The target is a bacterial DNA-binding protein, or possibly one domain of it. The binder, a nanobody, engages a largely helical surface and the loops beside it.

Target sequence: MVDVGKQIDYWRTGGDEDFAAAESLLEKDHLRHSLFFMHLAIEKMLKAHVTRQTRDVPPRIHNLIRLAEIAKLKLDEERKEFLREFGAYQLEGRYPDFVQVPVESGLARDEMSRAGEMLIWLKKQL

Starting nanobody: QVQLQESGGGLVQPGGSLRLSCAASGSSIRSSVVGWYRQAPGKQREPVAISYAPSRTSYAEPVKGRFTISRDNAQNKVYLQMNSLKPEDTAVYYCWLFDLDSERQSWGQGTQVTVSS

Numbering is sequential along each chain and follows no antibody scheme. At the start, the nanobody covers the target's nonpolar and aromatic A88, Y89, L91, Y95, F98 and V101, and reaches its acidic E85, E92, E104 and E111. All structures and binding outcomes here come from computation, and none from experiment. Mutations are always in the nanobody, and each mutant is built from and compared with the incumbent, the best design so far.

The first mutant combines S28D, at a CDR1 position with no steady target contact, with Y52R in CDR2, where the tyrosine rests against target A88 and Y89 and hydrogen-bonds to E92. It ranks better and becomes the incumbent. R52 keeps the nonpolar contacts and forms a salt bridge with E92, while D28 stays off the interface. The added charge pairing is the likelier cause, although neither mutation is tested alone.

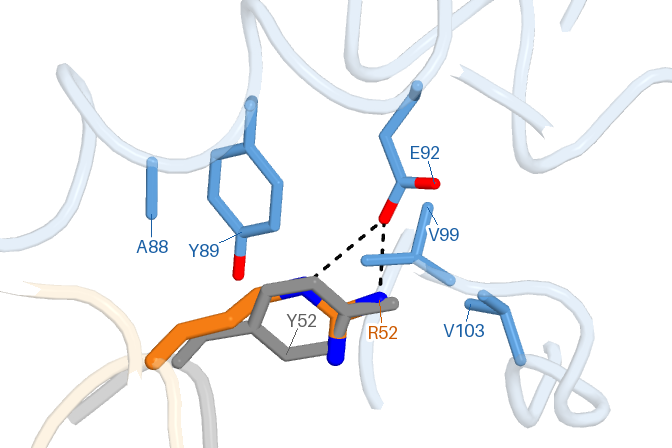
Y52R beside target A88, Y89 and E92, with the old side chain in gray, the new one in orange and target residues in blue. In every panel, a dashed line is a polar contact in that particular model; the text goes by what most predictions agree on, which may be fewer bonds.

V33I enlarges a CDR1 residue lying against target A88 and L91, and S58K replaces a CDR2 serine touching target V101. The pair is predicted to bind far worse. The mutant cannot be placed on the target with confidence, so its contacts are unknown. Crowding by either larger side chain is only a conjecture.

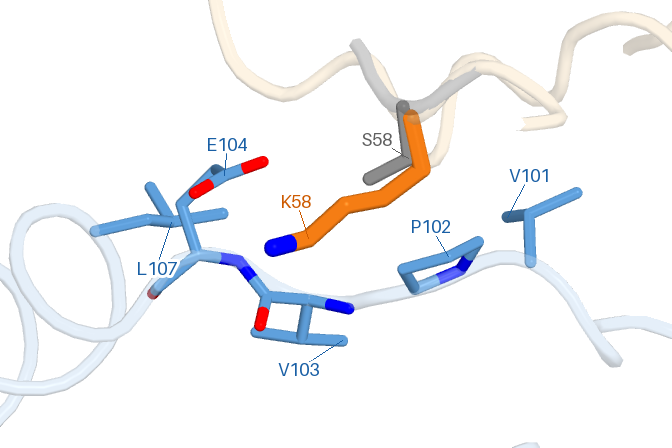
S58K laid onto the earlier design's pose, near target V101, P102, V103 and E104.

R30K alters a CDR1 arginine that lies against the like-charged R84 of the target. Predicted affinity is about the same, and the incumbent stays. The lysine leaves a positive charge near R84, so the electrostatics probably change little.

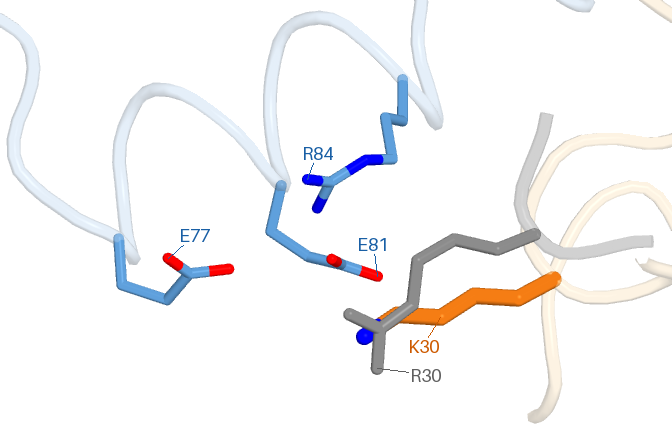
R30K near target E77, E81 and R84.

In CDR3, Q105P replaces a glutamine in contact with target F98. This mutant ranks better and is carried forward. Proline touches the same ring, so the contacts do not explain the gain, though a stiffer backbone may contribute.

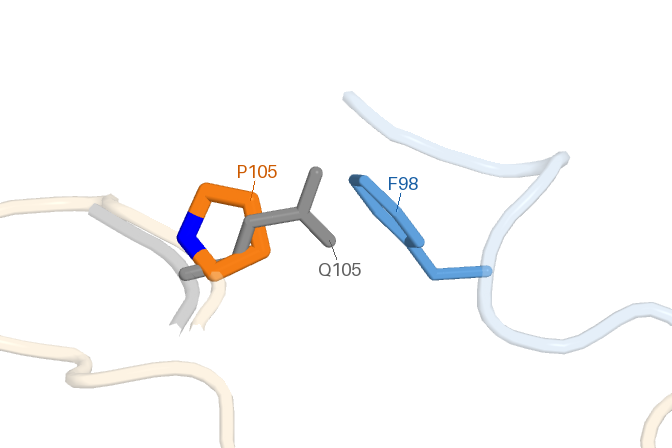
Q105P beside target F98.

R30H and P105E come next. In the incumbent, R30 forms a salt bridge with target E81 while remaining near R84, and P105 still meets target F98. Predicted affinity rises, and both mutations are kept. H30 lies against R84 without a full positive charge, and E105 trades the ring contact for a hydrogen bond to target Y95. Elsewhere, nanobody I50 reaches target F98, and R52 bonds to the backbone of target V101. Reduced repulsion or the new hydrogen bonds could account for the gain.

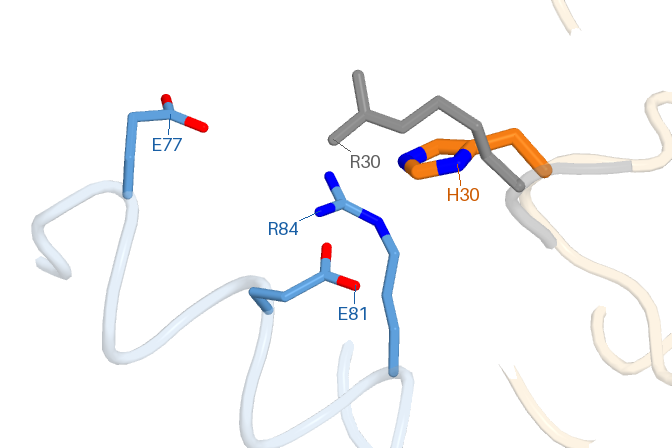
R30H near target E77, E81 and R84.

I50Q changes a CDR2 residue touching target F98 and V101, while F98Y adds a hydroxyl to the nanobody's own F98, which sits in CDR3 against target L91 and Y95. The mutant ranks far worse. Q50 retains only V101, Y98 retains only L91, and R52 loses its backbone bond. Both mutations put polar groups into nonpolar contacts, which plausibly disrupts the packing.

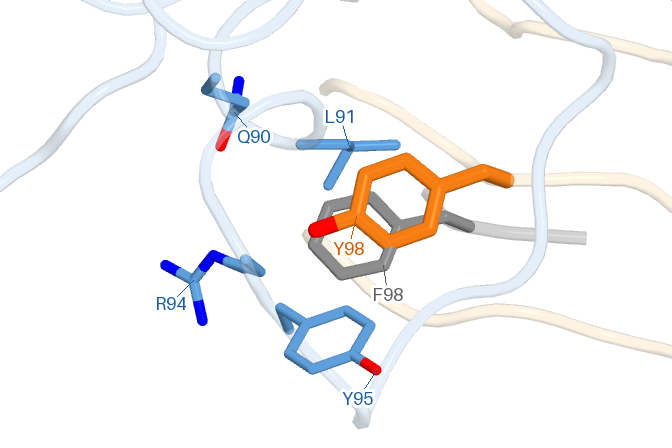
F98Y near target Q90, L91, R94 and Y95.

R56Y removes a CDR2 arginine that forms salt bridges with target E85 and E111 and touches L107, close to R114. It is paired with F98L, at the contact with target L91 and Y95. Predicted affinity falls sharply. Y56 lies against target Y89, V103 and L107 without the salt bridges, and L98 keeps the phenylalanine's partners. Lost charge pairing, a poorer fit of leucine, or both may be responsible.

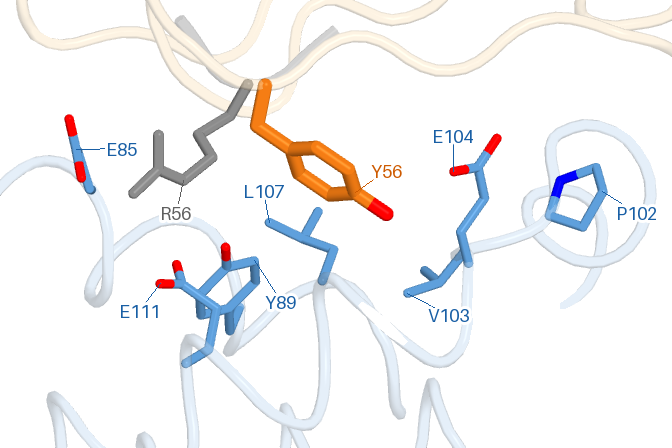
R56Y among target E85, Y89, V103, L107 and E111.

H30R restores arginine where histidine touches target R84, and R104E reverses the charge of a CDR3 residue with no steady target contact. The ranking is essentially unchanged, and neither is adopted. R30 only grazes R84, and nanobody E104 stays off the interface. This hints that the earlier gain owed more to P105E than to histidine.

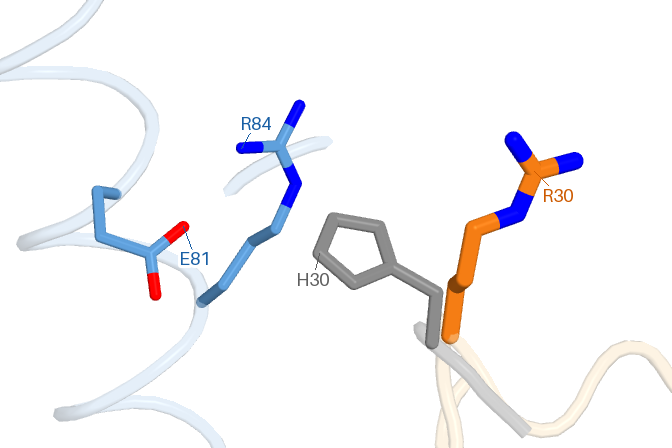
H30R near target E81 and R84.

R52K changes the arginine that now touches target A88, Y89 and V103, pairs with E92 and bonds to the V101 backbone. Alongside it, D101E lengthens a CDR3 residue that hydrogen-bonds to target N63 and, through its backbone, to R66. The result is predicted to bind far worse. K52 keeps A88, Y89 and the salt bridge but loses V103 and the backbone bond, while E101 scarcely reaches N63. Both charges are conserved, which suggests that side-chain shape matters at one or both positions.

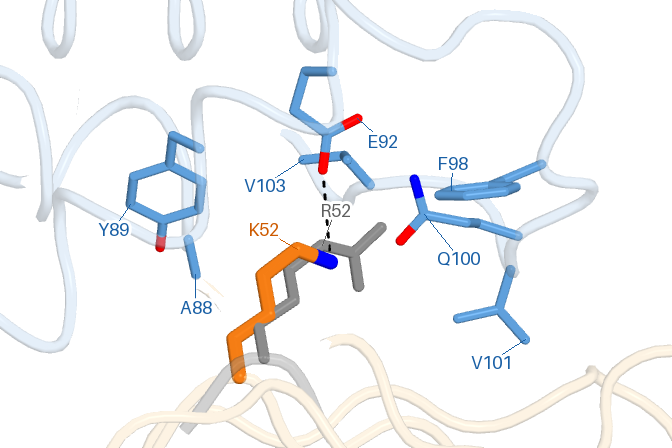
R52K among target A88, Y89, E92, V101 and V103.

S55G removes a CDR2 side chain that just brushes target E85, and W96F shrinks a CDR3 ring lying against target Y95 and F98. Together they are expected to hurt greatly. G55 makes no steady contact, F96 loses Y95, and nanobody I50 loses target F98. The smaller ring probably underfills this aromatic patch, though added flexibility from glycine cannot be excluded.

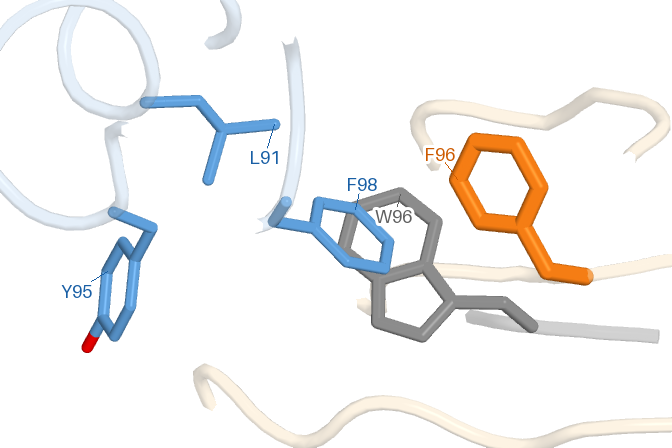
W96F beside target L91, Y95 and F98.

H30R, at the contact with target R84, is next combined with A53S, at a CDR2 residue touching target E85. Predicted affinity holds level, leaving the incumbent in place. R30 again makes only marginal contact, and S53 keeps the contact with E85, apparently being small enough to stand in for alanine.

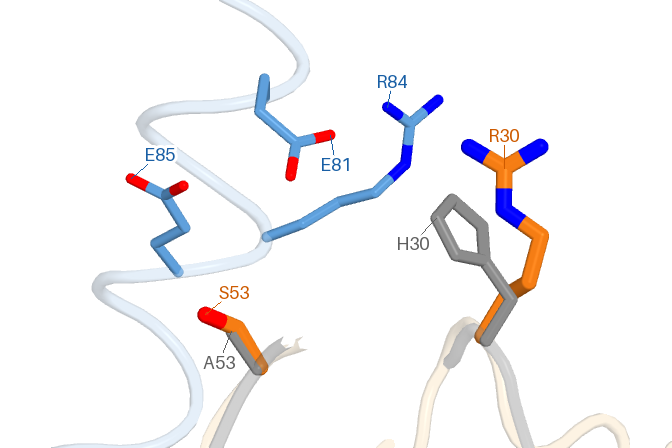
H30R and A53S near target E81, R84 and E85.

R56K alone alters the arginine that bridges target E85 and E111 and touches L107. It ranks about the same and is not kept. Lysine retains E111 and L107 and remains near target R114, but gives up E85. The salt bridge to E85 therefore seems dispensable when the others stay in place.

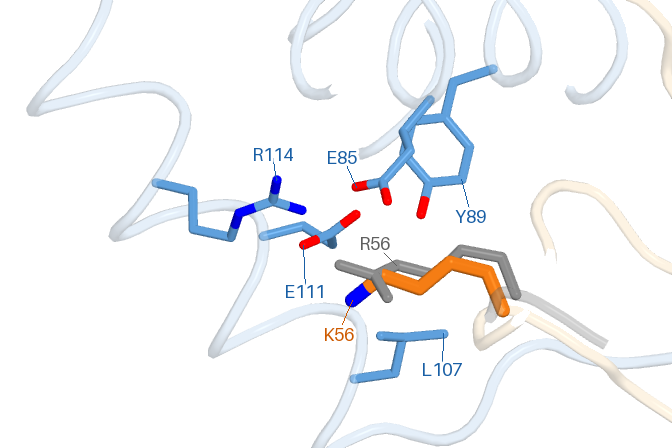
R56K among target E85, L107, E111 and R114.

Another mutant joins H30R, beside target R84, with S55D, where serine makes glancing contact with target E85. No clear change in binding is predicted, and the incumbent stands. R30 grazes R84, and D55 brings a like charge near E85. Position 55 may be exposed enough for solvent to screen the repulsion.

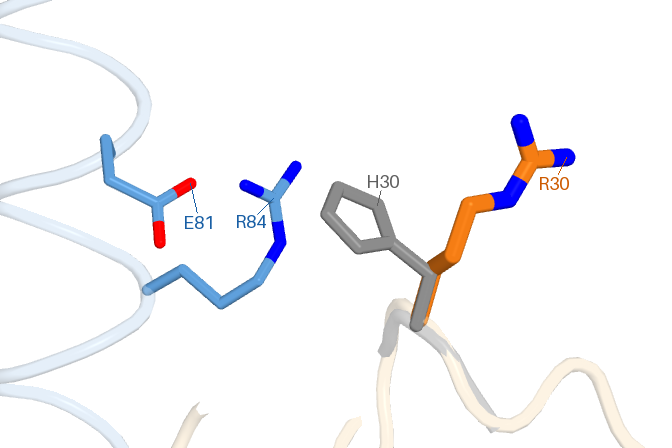
H30R near target E81 and R84.

R52N shortens the residue spanning target A88, Y89, E92, V101 and V103. Its partner mutation, L100Y, enlarges a CDR3 residue that touches target G87 and bonds through its backbone to N63. Predicted affinity falls steeply. N52 sits against E85 and A88 and bonds to the E85 backbone, losing the E92 salt bridge. Y100 spreads over N63, R84, G87 and A88 and forms bonds to the target backbone. These new contacts apparently cannot replace the arginine's, though the tyrosine may carry its own cost.

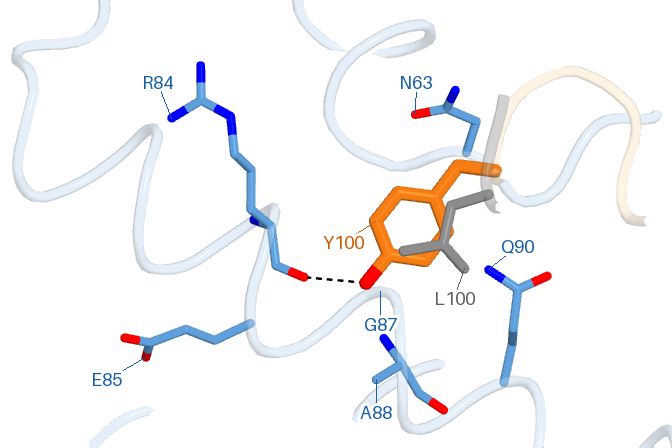
L100Y among target N63, R84, G87 and A88.

F98L, at the contact with target L91 and Y95, is paired with S102Q, at a CDR3 position without a steady partner. This mutant ranks far worse. L98 keeps both neighbors and Q102 gains none, but nanobody E103 loses its contacts with target H62, and E105 loses its bond to Y95. Both mutants containing F98L fare much worse, suggesting that the phenylalanine helps hold CDR3 in position.

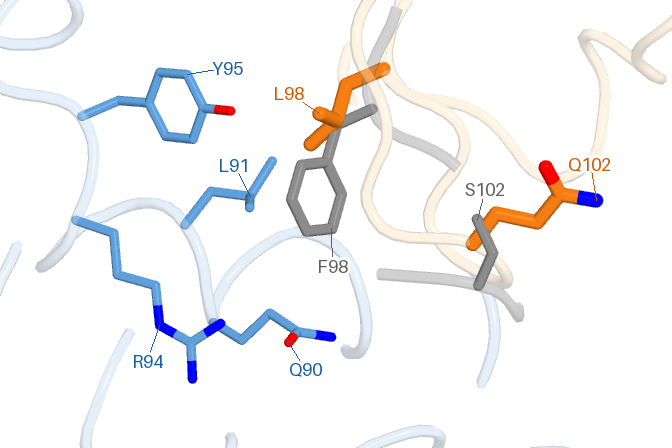
F98L and S102Q, with target Q90, L91, R94 and Y95.

F98I changes the same ring next to target L91 and Y95, and L100F replaces the leucine beside target G87 and N63. The combination is predicted to bind worse. I98 keeps its partners, and F100 touches G87 and A88 but lacks the backbone bond to N63. Nanobody W96 also loses target Y95, and E103 loses its bond to H62. A displaced CDR3 is again plausible, with either mutation a possible cause.

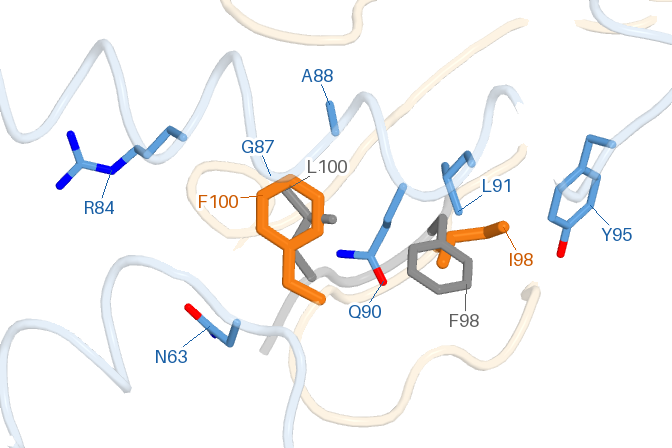
L100F and F98I among target N63, G87, A88, L91 and Y95.

H30K changes the residue against target R84, and R56M neutralizes the one paired with target E85 and E111. Predicted affinity falls. K30 puts a positive charge near R84, while M56 touches Y89, L107 and E111 without salt bridges. Since position 30 has tolerated both lysine and arginine, the lost charge at 56 is the likelier cause.

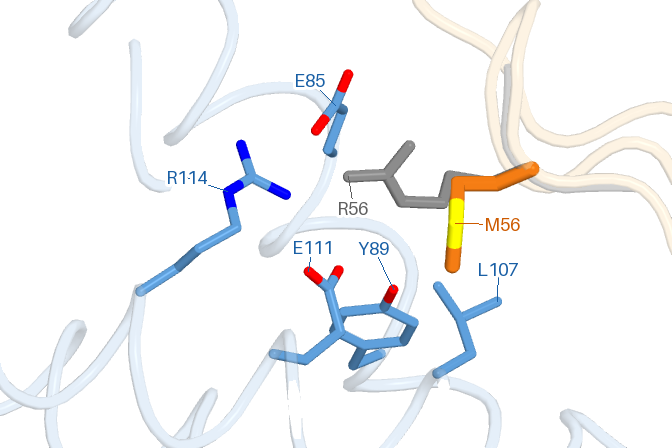
R56M among target E85, Y89, L107, E111 and R114.

Y59W enlarges a CDR2 residue that skims target Q100, V101 and P102, and D101N neutralizes the aspartate bonded to target N63 and R66. The mutant ranks level with the incumbent and is not adopted. W59 remains peripheral, and N101 keeps the N63 hydrogen bond while losing the one to R66. Together with D101E, this suggests that length matters more than charge at position 101.

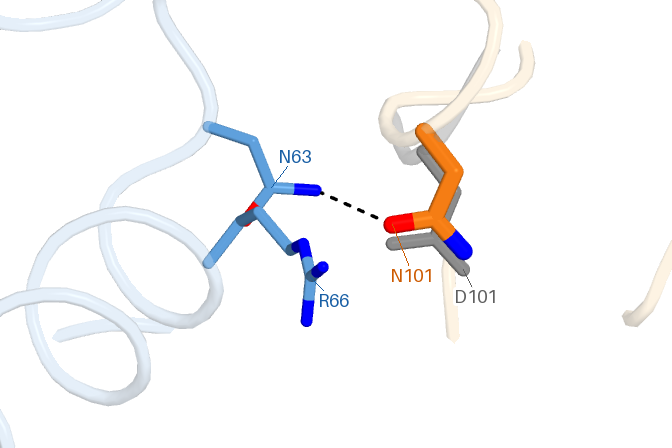
D101N near target N63 and R66.

The best design overall is the fifth mutant, which differs from the start by S28D, R30H, Y52R and Q105E. It ranks far better than the starting nanobody, and its interface is modelled with confidence.

Final nanobody: QVQLQESGGGLVQPGGSLRLSCAASGSDIHSSVVGWYRQAPGKQREPVAISRAPSRTSYAEPVKGRFTISRDNAQNKVYLQMNSLKPEDTAVYYCWLFDLDSERESWGQGTQVTVSS

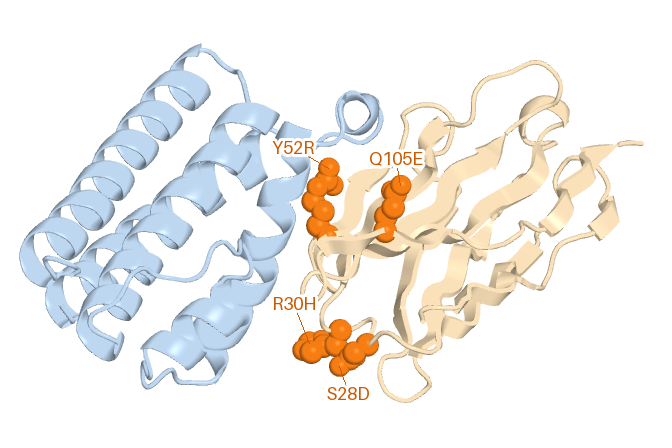
The whole final complex, with the target in pale blue, the nanobody in pale orange and the side chains that differ from the start as orange spheres.

Against this target, the predictions favor a nonpolar center bordered by specific polar contacts, although most positions were changed only in pairs. In the center, they favor nanobody W96 and F98 against the target's L91, Y95 and F98 patch, supported by V33 and I50. CDR2 does best with arginine at 52, which pairs with target E92 and reaches the V101 backbone, and with arginine or lysine at 56, facing target E111. In CDR3, the favored residues are leucine at 100, a short aspartate or asparagine at 101 for target N63, and glutamate at 105 for target Y95. Nanobody positions 30, 53, 59 and 104 appear tolerant of the changes tried. The predictions argue against smaller or more polar residues in the center, replacing R52, neutralizing position 56, lengthening position 101, and enlarging positions 33 and 58 together.